# Side-chain swaps in a minibinder against ribosomal protein L37E

A site that mixes exposed strand backbone, nonpolar side chains and many carboxylates poses a problem of compensation: a binder must cover the surface while replacing the hydrogen bonds that polar groups made with water. The target here, ribosomal protein L37E from Actinomycetes (possibly a single domain of it), presented such a site to a 68-residue minibinder. All structures and outcomes described were model predictions, not experimental results.

Target sequence: MPGWKIGQDIQDLLAYAKAEGAAGYEVHEVRLCQCASCGGRVFGLHGDPEENTAKRLCRGCGREHFIADSGDYWDDSKAGIMVCECDGDSDEEDFELAVAFSLYEGGDGIRALAVSSRCVACGRLGYWDDWMVRSGDLHLLDLA

Starting binder: GEYLYDYLNSPNYDEYEIVDDIDGTATVYLKKRDRYALVTIDYDPEDGEIESIRFRMDRVDEDGNIIR

In the starting design, which served as the first lead, the binder's fourth strand and the following loop paired through backbone hydrogen bonds with target I81 and V83. Binder K32, R33 and R35 formed a basic flank facing target D129 and D130. Each mutant was made from the current lead and compared with it.

## K32Q

Per the model, K32Q probably left recognition of the target intact. On the binder's second strand, lysine had formed a salt bridge with target D129 and hydrogen bonds to N52 and the P49 backbone. Glutamine merely rested against target E50, which suggested that those polar links contributed little net stability.

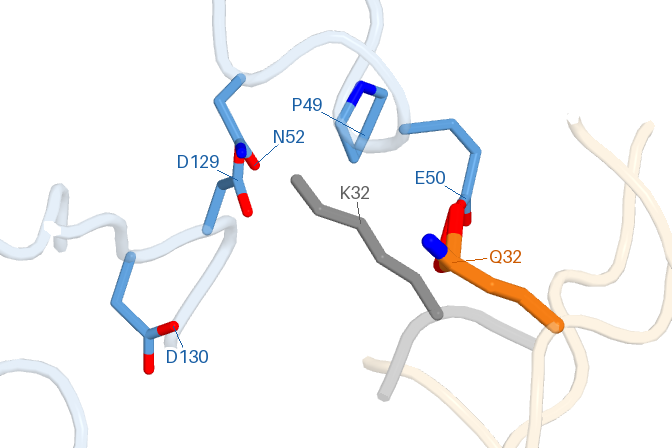
K32Q near target P49, E50, N52 and D129, with the old side chain in gray, the new one in orange and target residues in blue. Here and below, any dashes link polar atoms that lie close in one sampled model; only those that persist from model to model count as bonds in the text.

## F55Y + M57L

In the F55Y + M57L mutant, predicted recognition was about equal to that of the current lead. On the fourth strand, tyrosine gained a hydrogen bond to target D48 and exchanged contact with W128 for M82. In the adjoining loop, leucine gave up target M82, F95 and C119 but reached W4 and W128. Backbone pairing survived, perhaps explaining the tolerance.

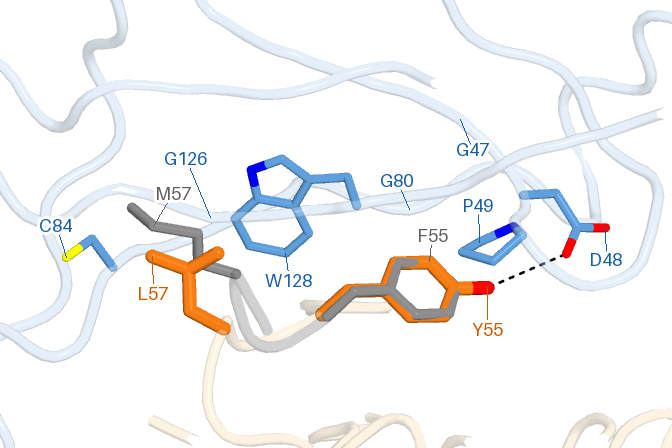
F55Y + M57L with target D48, P49, C84 and W128.

## I66V + R68V

With I66V + R68V, the binder's computed affinity stayed where it was. In the C-terminal tail, V66 still touched target W4 and added P2. Replacing R68 removed both a hydrogen bond to the target G3 backbone and a like charge near K5, effects that may have cancelled.

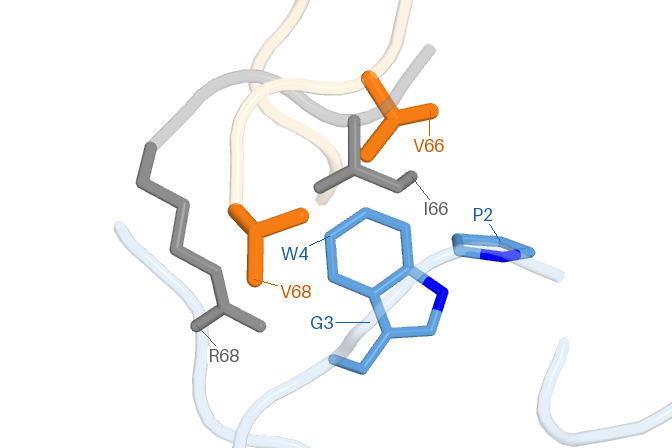
I66V + R68V beside target P2, G3 and W4, with the old binder overlaid on the new pose.

## E2I + R59F

Predicted binding after E2I + R59F was tentatively unchanged. Near the binder's N terminus, isoleucine leaned on target K78 where glutamate had touched S77. Loop residue 59 only grazed target Y127 as either arginine or phenylalanine, so the new ring apparently buried little surface.

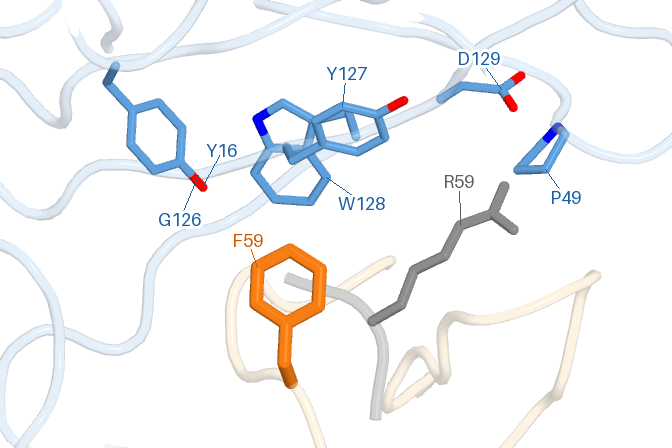
R59F with target Y127, W128 and D129.

## F55Y + R59K

The prediction for F55Y + R59K was that binding held steady. Tyrosine this time reproduced the phenylalanine's contacts with target P49, G80 and W128, while lysine found no lasting partner. Binder R35 gained a salt bridge to target E20 without evident benefit.

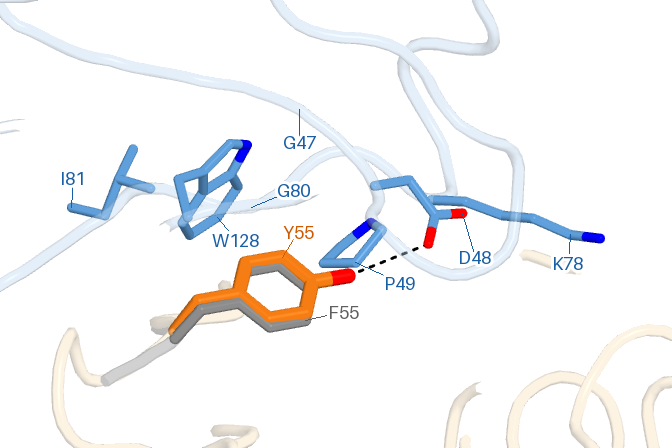
F55Y among target P49, G80, I81 and W128.

## M57Q + R59L

According to the model, M57Q + R59L probably preserved recognition. Glutamine, similar in length to methionine, stayed against target M82, F95 and G126 and hydrogen-bonded to S117 and the R124 backbone. Those bonds may have paid for burying its amide. Binder L59 made no stable contact, and the starting design remained the lead.

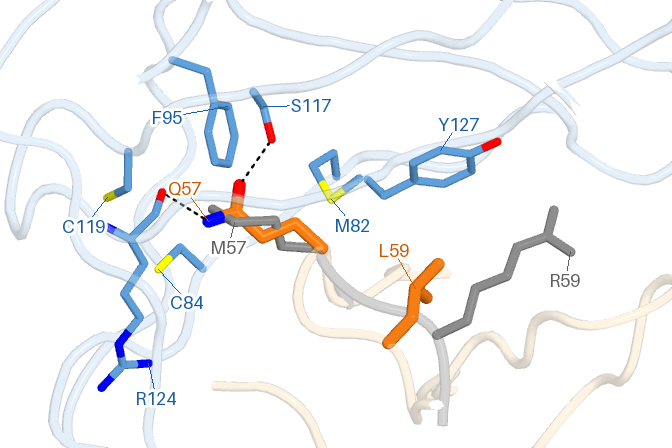
M57Q + R59L with target M82, F95, S117 and R124.

## R56Y

In the R56Y mutant, predicted recognition improved over the current lead. On the fourth strand, arginine had formed a salt bridge with target E85. Tyrosine lay across target V83, E85 and D91 and hydrogen-bonded to D91. A rigid ring covering more surface, with a partner for its hydroxyl, plausibly outweighed a flexible ion pair. Binder S10 and N12 also gained contacts with target E50, and the swap was carried forward.

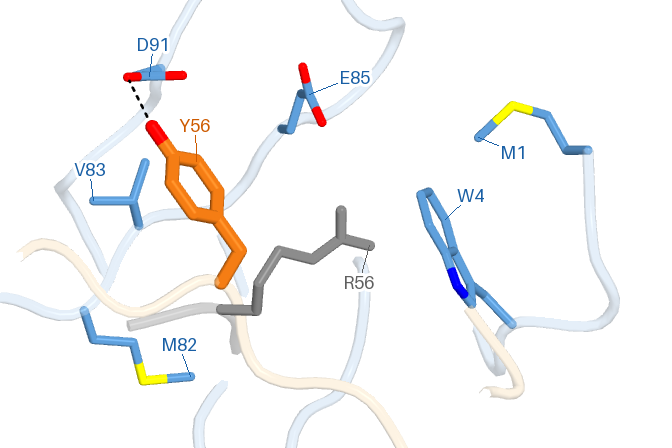
R56Y with target V83, E85 and D91.

## S10K + F55W

With S10K + F55W, modelled affinity stayed level with the new lead. In the binder's loop, K10 lost serine's hydrogen bond to target E50 and brought a like charge near K78. Tryptophan kept the strand pairing and touched target M82 instead of W128. A new salt bridge from binder R59 to target E85 brought no net gain.

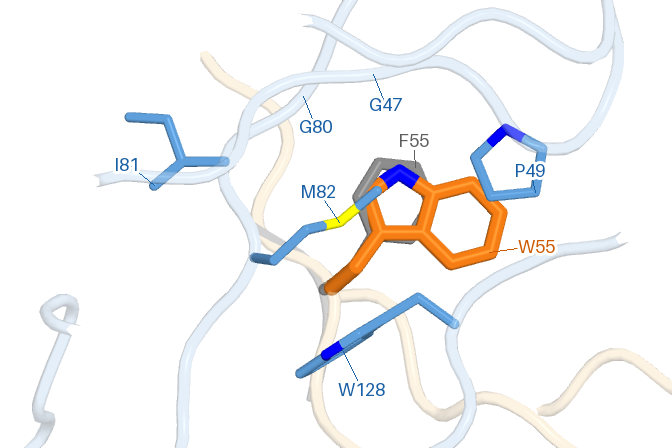
F55W among target P49, G80, M82 and W128.

## E2I + R33K

Computed binding after E2I + R33K appeared unchanged. Isoleucine touched target S77 and K78, as glutamate had in the lead. The shorter lysine at loop position 33 lost arginine's salt bridge to target D130, suggesting that this ion pair was dispensable.

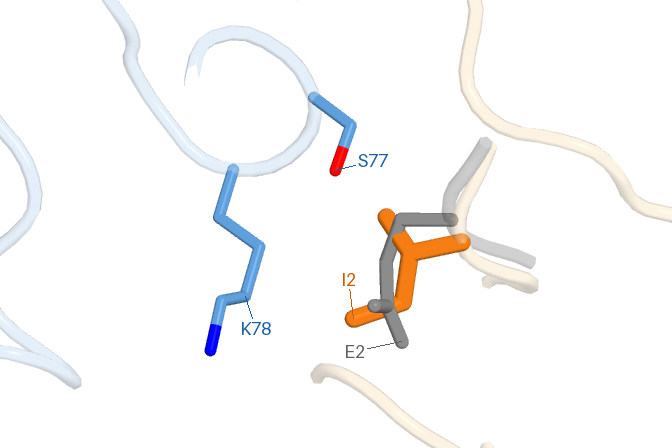
E2I beside target S77 and K78.

## M57L + R68V

For M57L + R68V, the model indicated that binding held steady. In this lead's structure, M57 lay against target M82 and W128, and leucine did likewise, though without the backbone hydrogen bond to R124. V68 lost the arginine's contacts, including a salt bridge to target E85. Binder R59 took up that partner, possibly compensating.

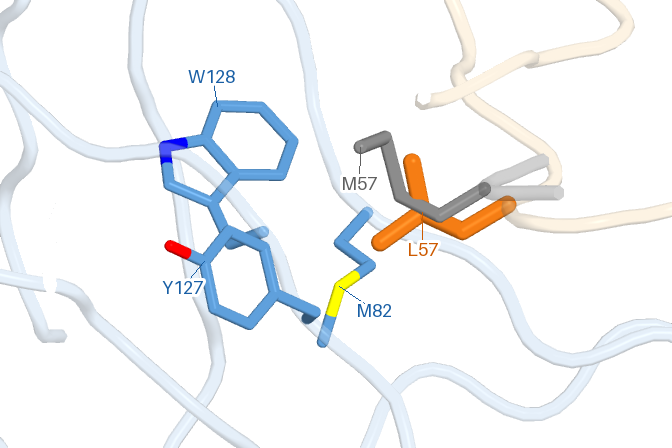
M57L with target M82, Y127 and W128.

## K32Y + I53L

Per the model, K32Y + I53L probably left recognition intact. Tyrosine stayed against target P49 but forfeited lysine's polar links. On the fourth strand, leucine lost contact with target G80 while keeping K78 and the backbone bond to I81, an interaction that either aliphatic residue could support.

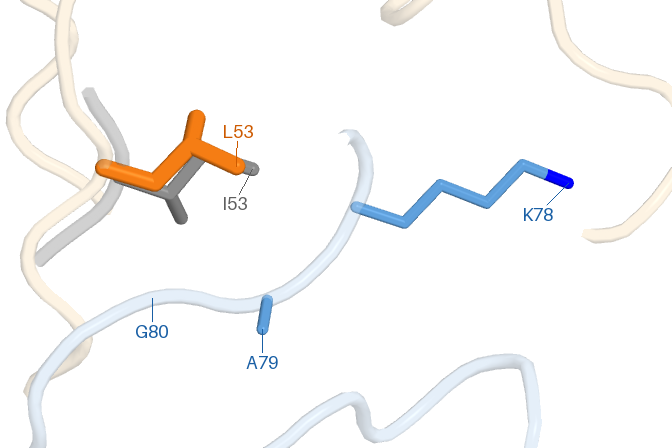
I53L beside target K78, A79 and G80.

## R54N + Y56V

In the R54N + Y56V mutant, predicted recognition was far poorer than in the current lead. Asparagine lost the salt bridges that R54 had made from the fourth strand to target D91 and E93. Valine touched only target E85, giving up V83 and the hydrogen bond to D91. Shortening both side chains probably left this acidic patch poorly complemented, although their shares of the loss could not be separated.

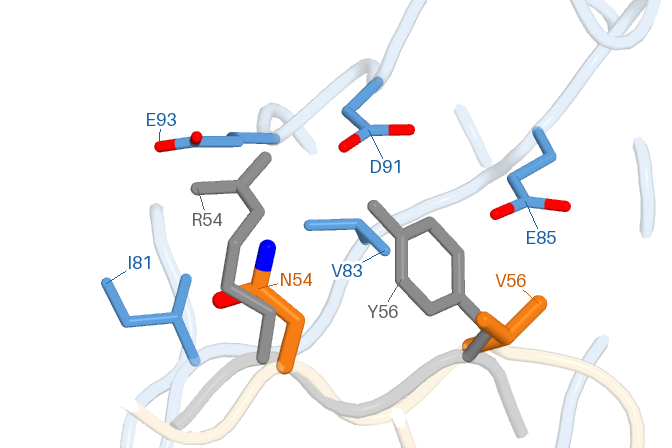
R54N + Y56V with target V83, E85, D91 and E93.

## E2D + R54Q

With E2D + R54Q, the expected affinity fell. Aspartate scarcely reached target S77 and K78, while glutamine only brushed I81 and D91 and could form no salt bridge. Since binder position 2 had tolerated isoleucine, loss of arginine's charge and reach seemed the likelier cause, though neither swap was tested alone.

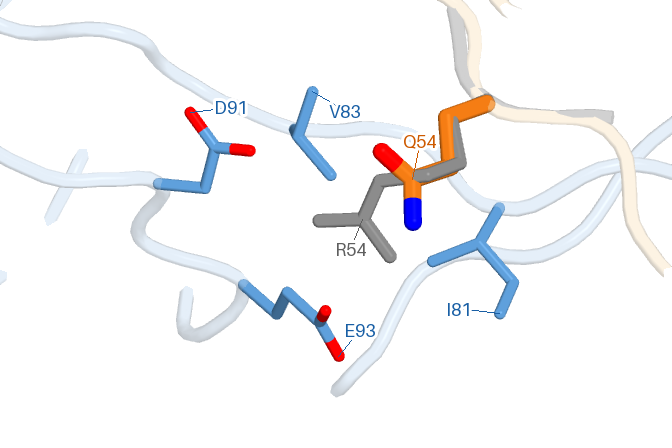
R54Q with target I81, V83, D91 and E93.

## A37R + D58I

Predicted binding after A37R + D58I was improved. On the binder's third strand, alanine had made no lasting contact, whereas arginine reached target P49 and hydrogen-bonded to the W128 backbone. At loop position 58, isoleucine surrendered a salt bridge to target R124 but settled against Y127 and paired with its backbone. The gain plausibly came from engaging this additional target strand, and both swaps were carried forward.

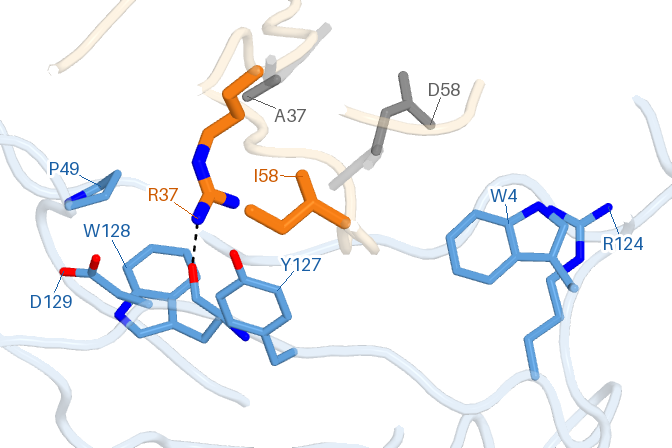
A37R + D58I with target P49, R124, Y127 and W128.

## Y56P + M57F

The prediction for Y56P + M57F was that binding deteriorated sharply. Proline kept contact with target V83 but lost E85 and D91. Phenylalanine retained only part of methionine's surroundings, and the backbone bond from binder position 57 to target V83 disappeared. Proline restricts the backbone and lacks an amide hydrogen, so it may have distorted the strand, while the rigid phenyl ring may have fitted poorly.

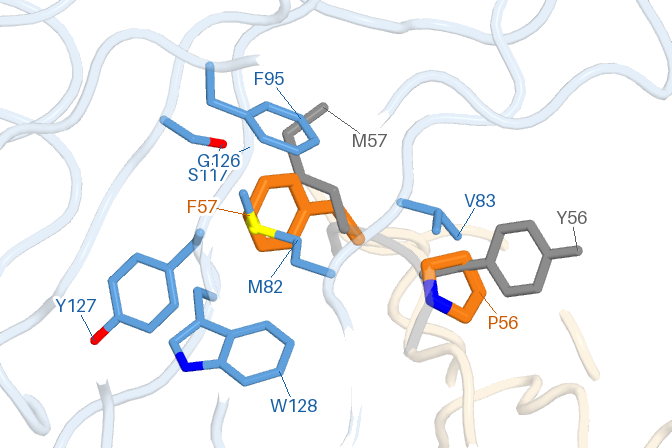
Y56P + M57F with target M82, V83, F95 and G126.

## E2I

According to the model, E2I alone probably left recognition as it was. Glutamate hardly reached target S77 and K78 in this lead, and isoleucine made contact with S77. As in the earlier mutants containing this swap, the position behaved as peripheral.

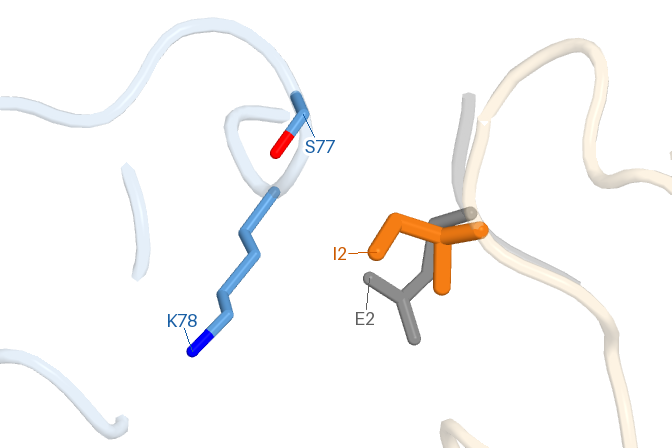
E2I near target S77 and K78.

## I58D + R59F

In the I58D + R59F mutant, predicted recognition improved over the current lead. The restored aspartate regained its salt bridge to target R124, kept the backbone pairing with Y127 and added a hydrogen bond to that backbone. Binder residue 59 left target P2, G3 and W4 to rest on Y127, while binder R68 reached target E20 and Y127. Both swaps were kept. R59F had brought no gain alongside E2I, so any benefit from the ring probably depended on the loop already lying along Y127.

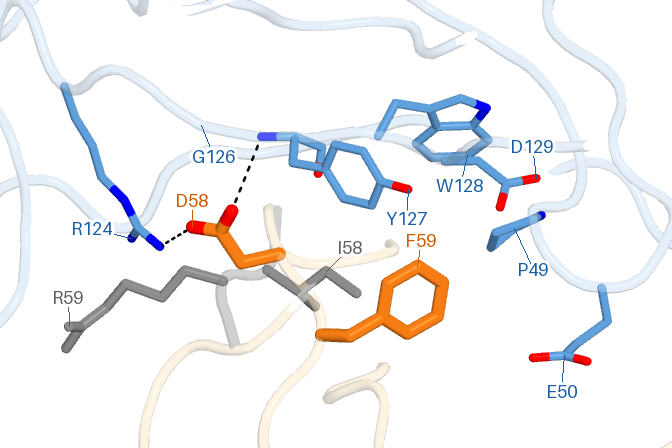
I58D + R59F with target R124, G126, Y127 and W128, with the old binder overlaid on the new pose.

## A37R + R56Y + R59F

The best design of the series differed from the start by A37R + R56Y + R59F, with D58 restored. It was predicted to bind far better than the starting design, and its interface was modelled with confidence.

Final binder: GEYLYDYLNSPNYDEYEIVDDIDGTATVYLKKRDRYRLVTIDYDPEDGEIESIRFYMDFVDEDGNIIR

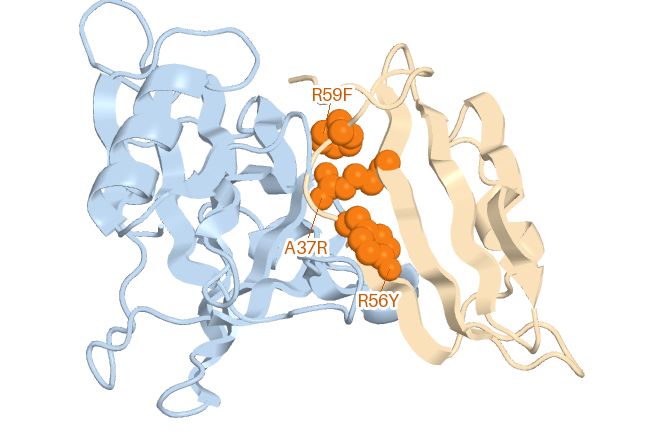
The final complex, with the target in pale blue, the binder in pale orange and the side chains that differ from the start as orange spheres.

## What the target wanted from a binder

The predictions favored a binder whose residues 53 to 58 paired with the target backbone at I81, V83 and Y127. Along this segment they favored a long cation at position 54 and a hydrogen-bonding aromatic at 56, both addressing the acidic patch around target D91. R56Y was the only improvement traced to a single swap. Arginine at binder position 37, reaching target W128, and D58 with F59, against target R124 and Y127, were supported only in combination.

Other binder positions were more permissive. Position 55 accepted phenylalanine, tyrosine or tryptophan, position 53 isoleucine or leucine, and position 57 methionine, leucine or glutamine. Swaps at 10, 32, 33, 66 and 68, like E2I, made little predicted difference. The predictions argued against shorter, neutral residues at 54, valine or proline at 56, and possibly phenylalanine at 57, although each was seen only in a double mutant.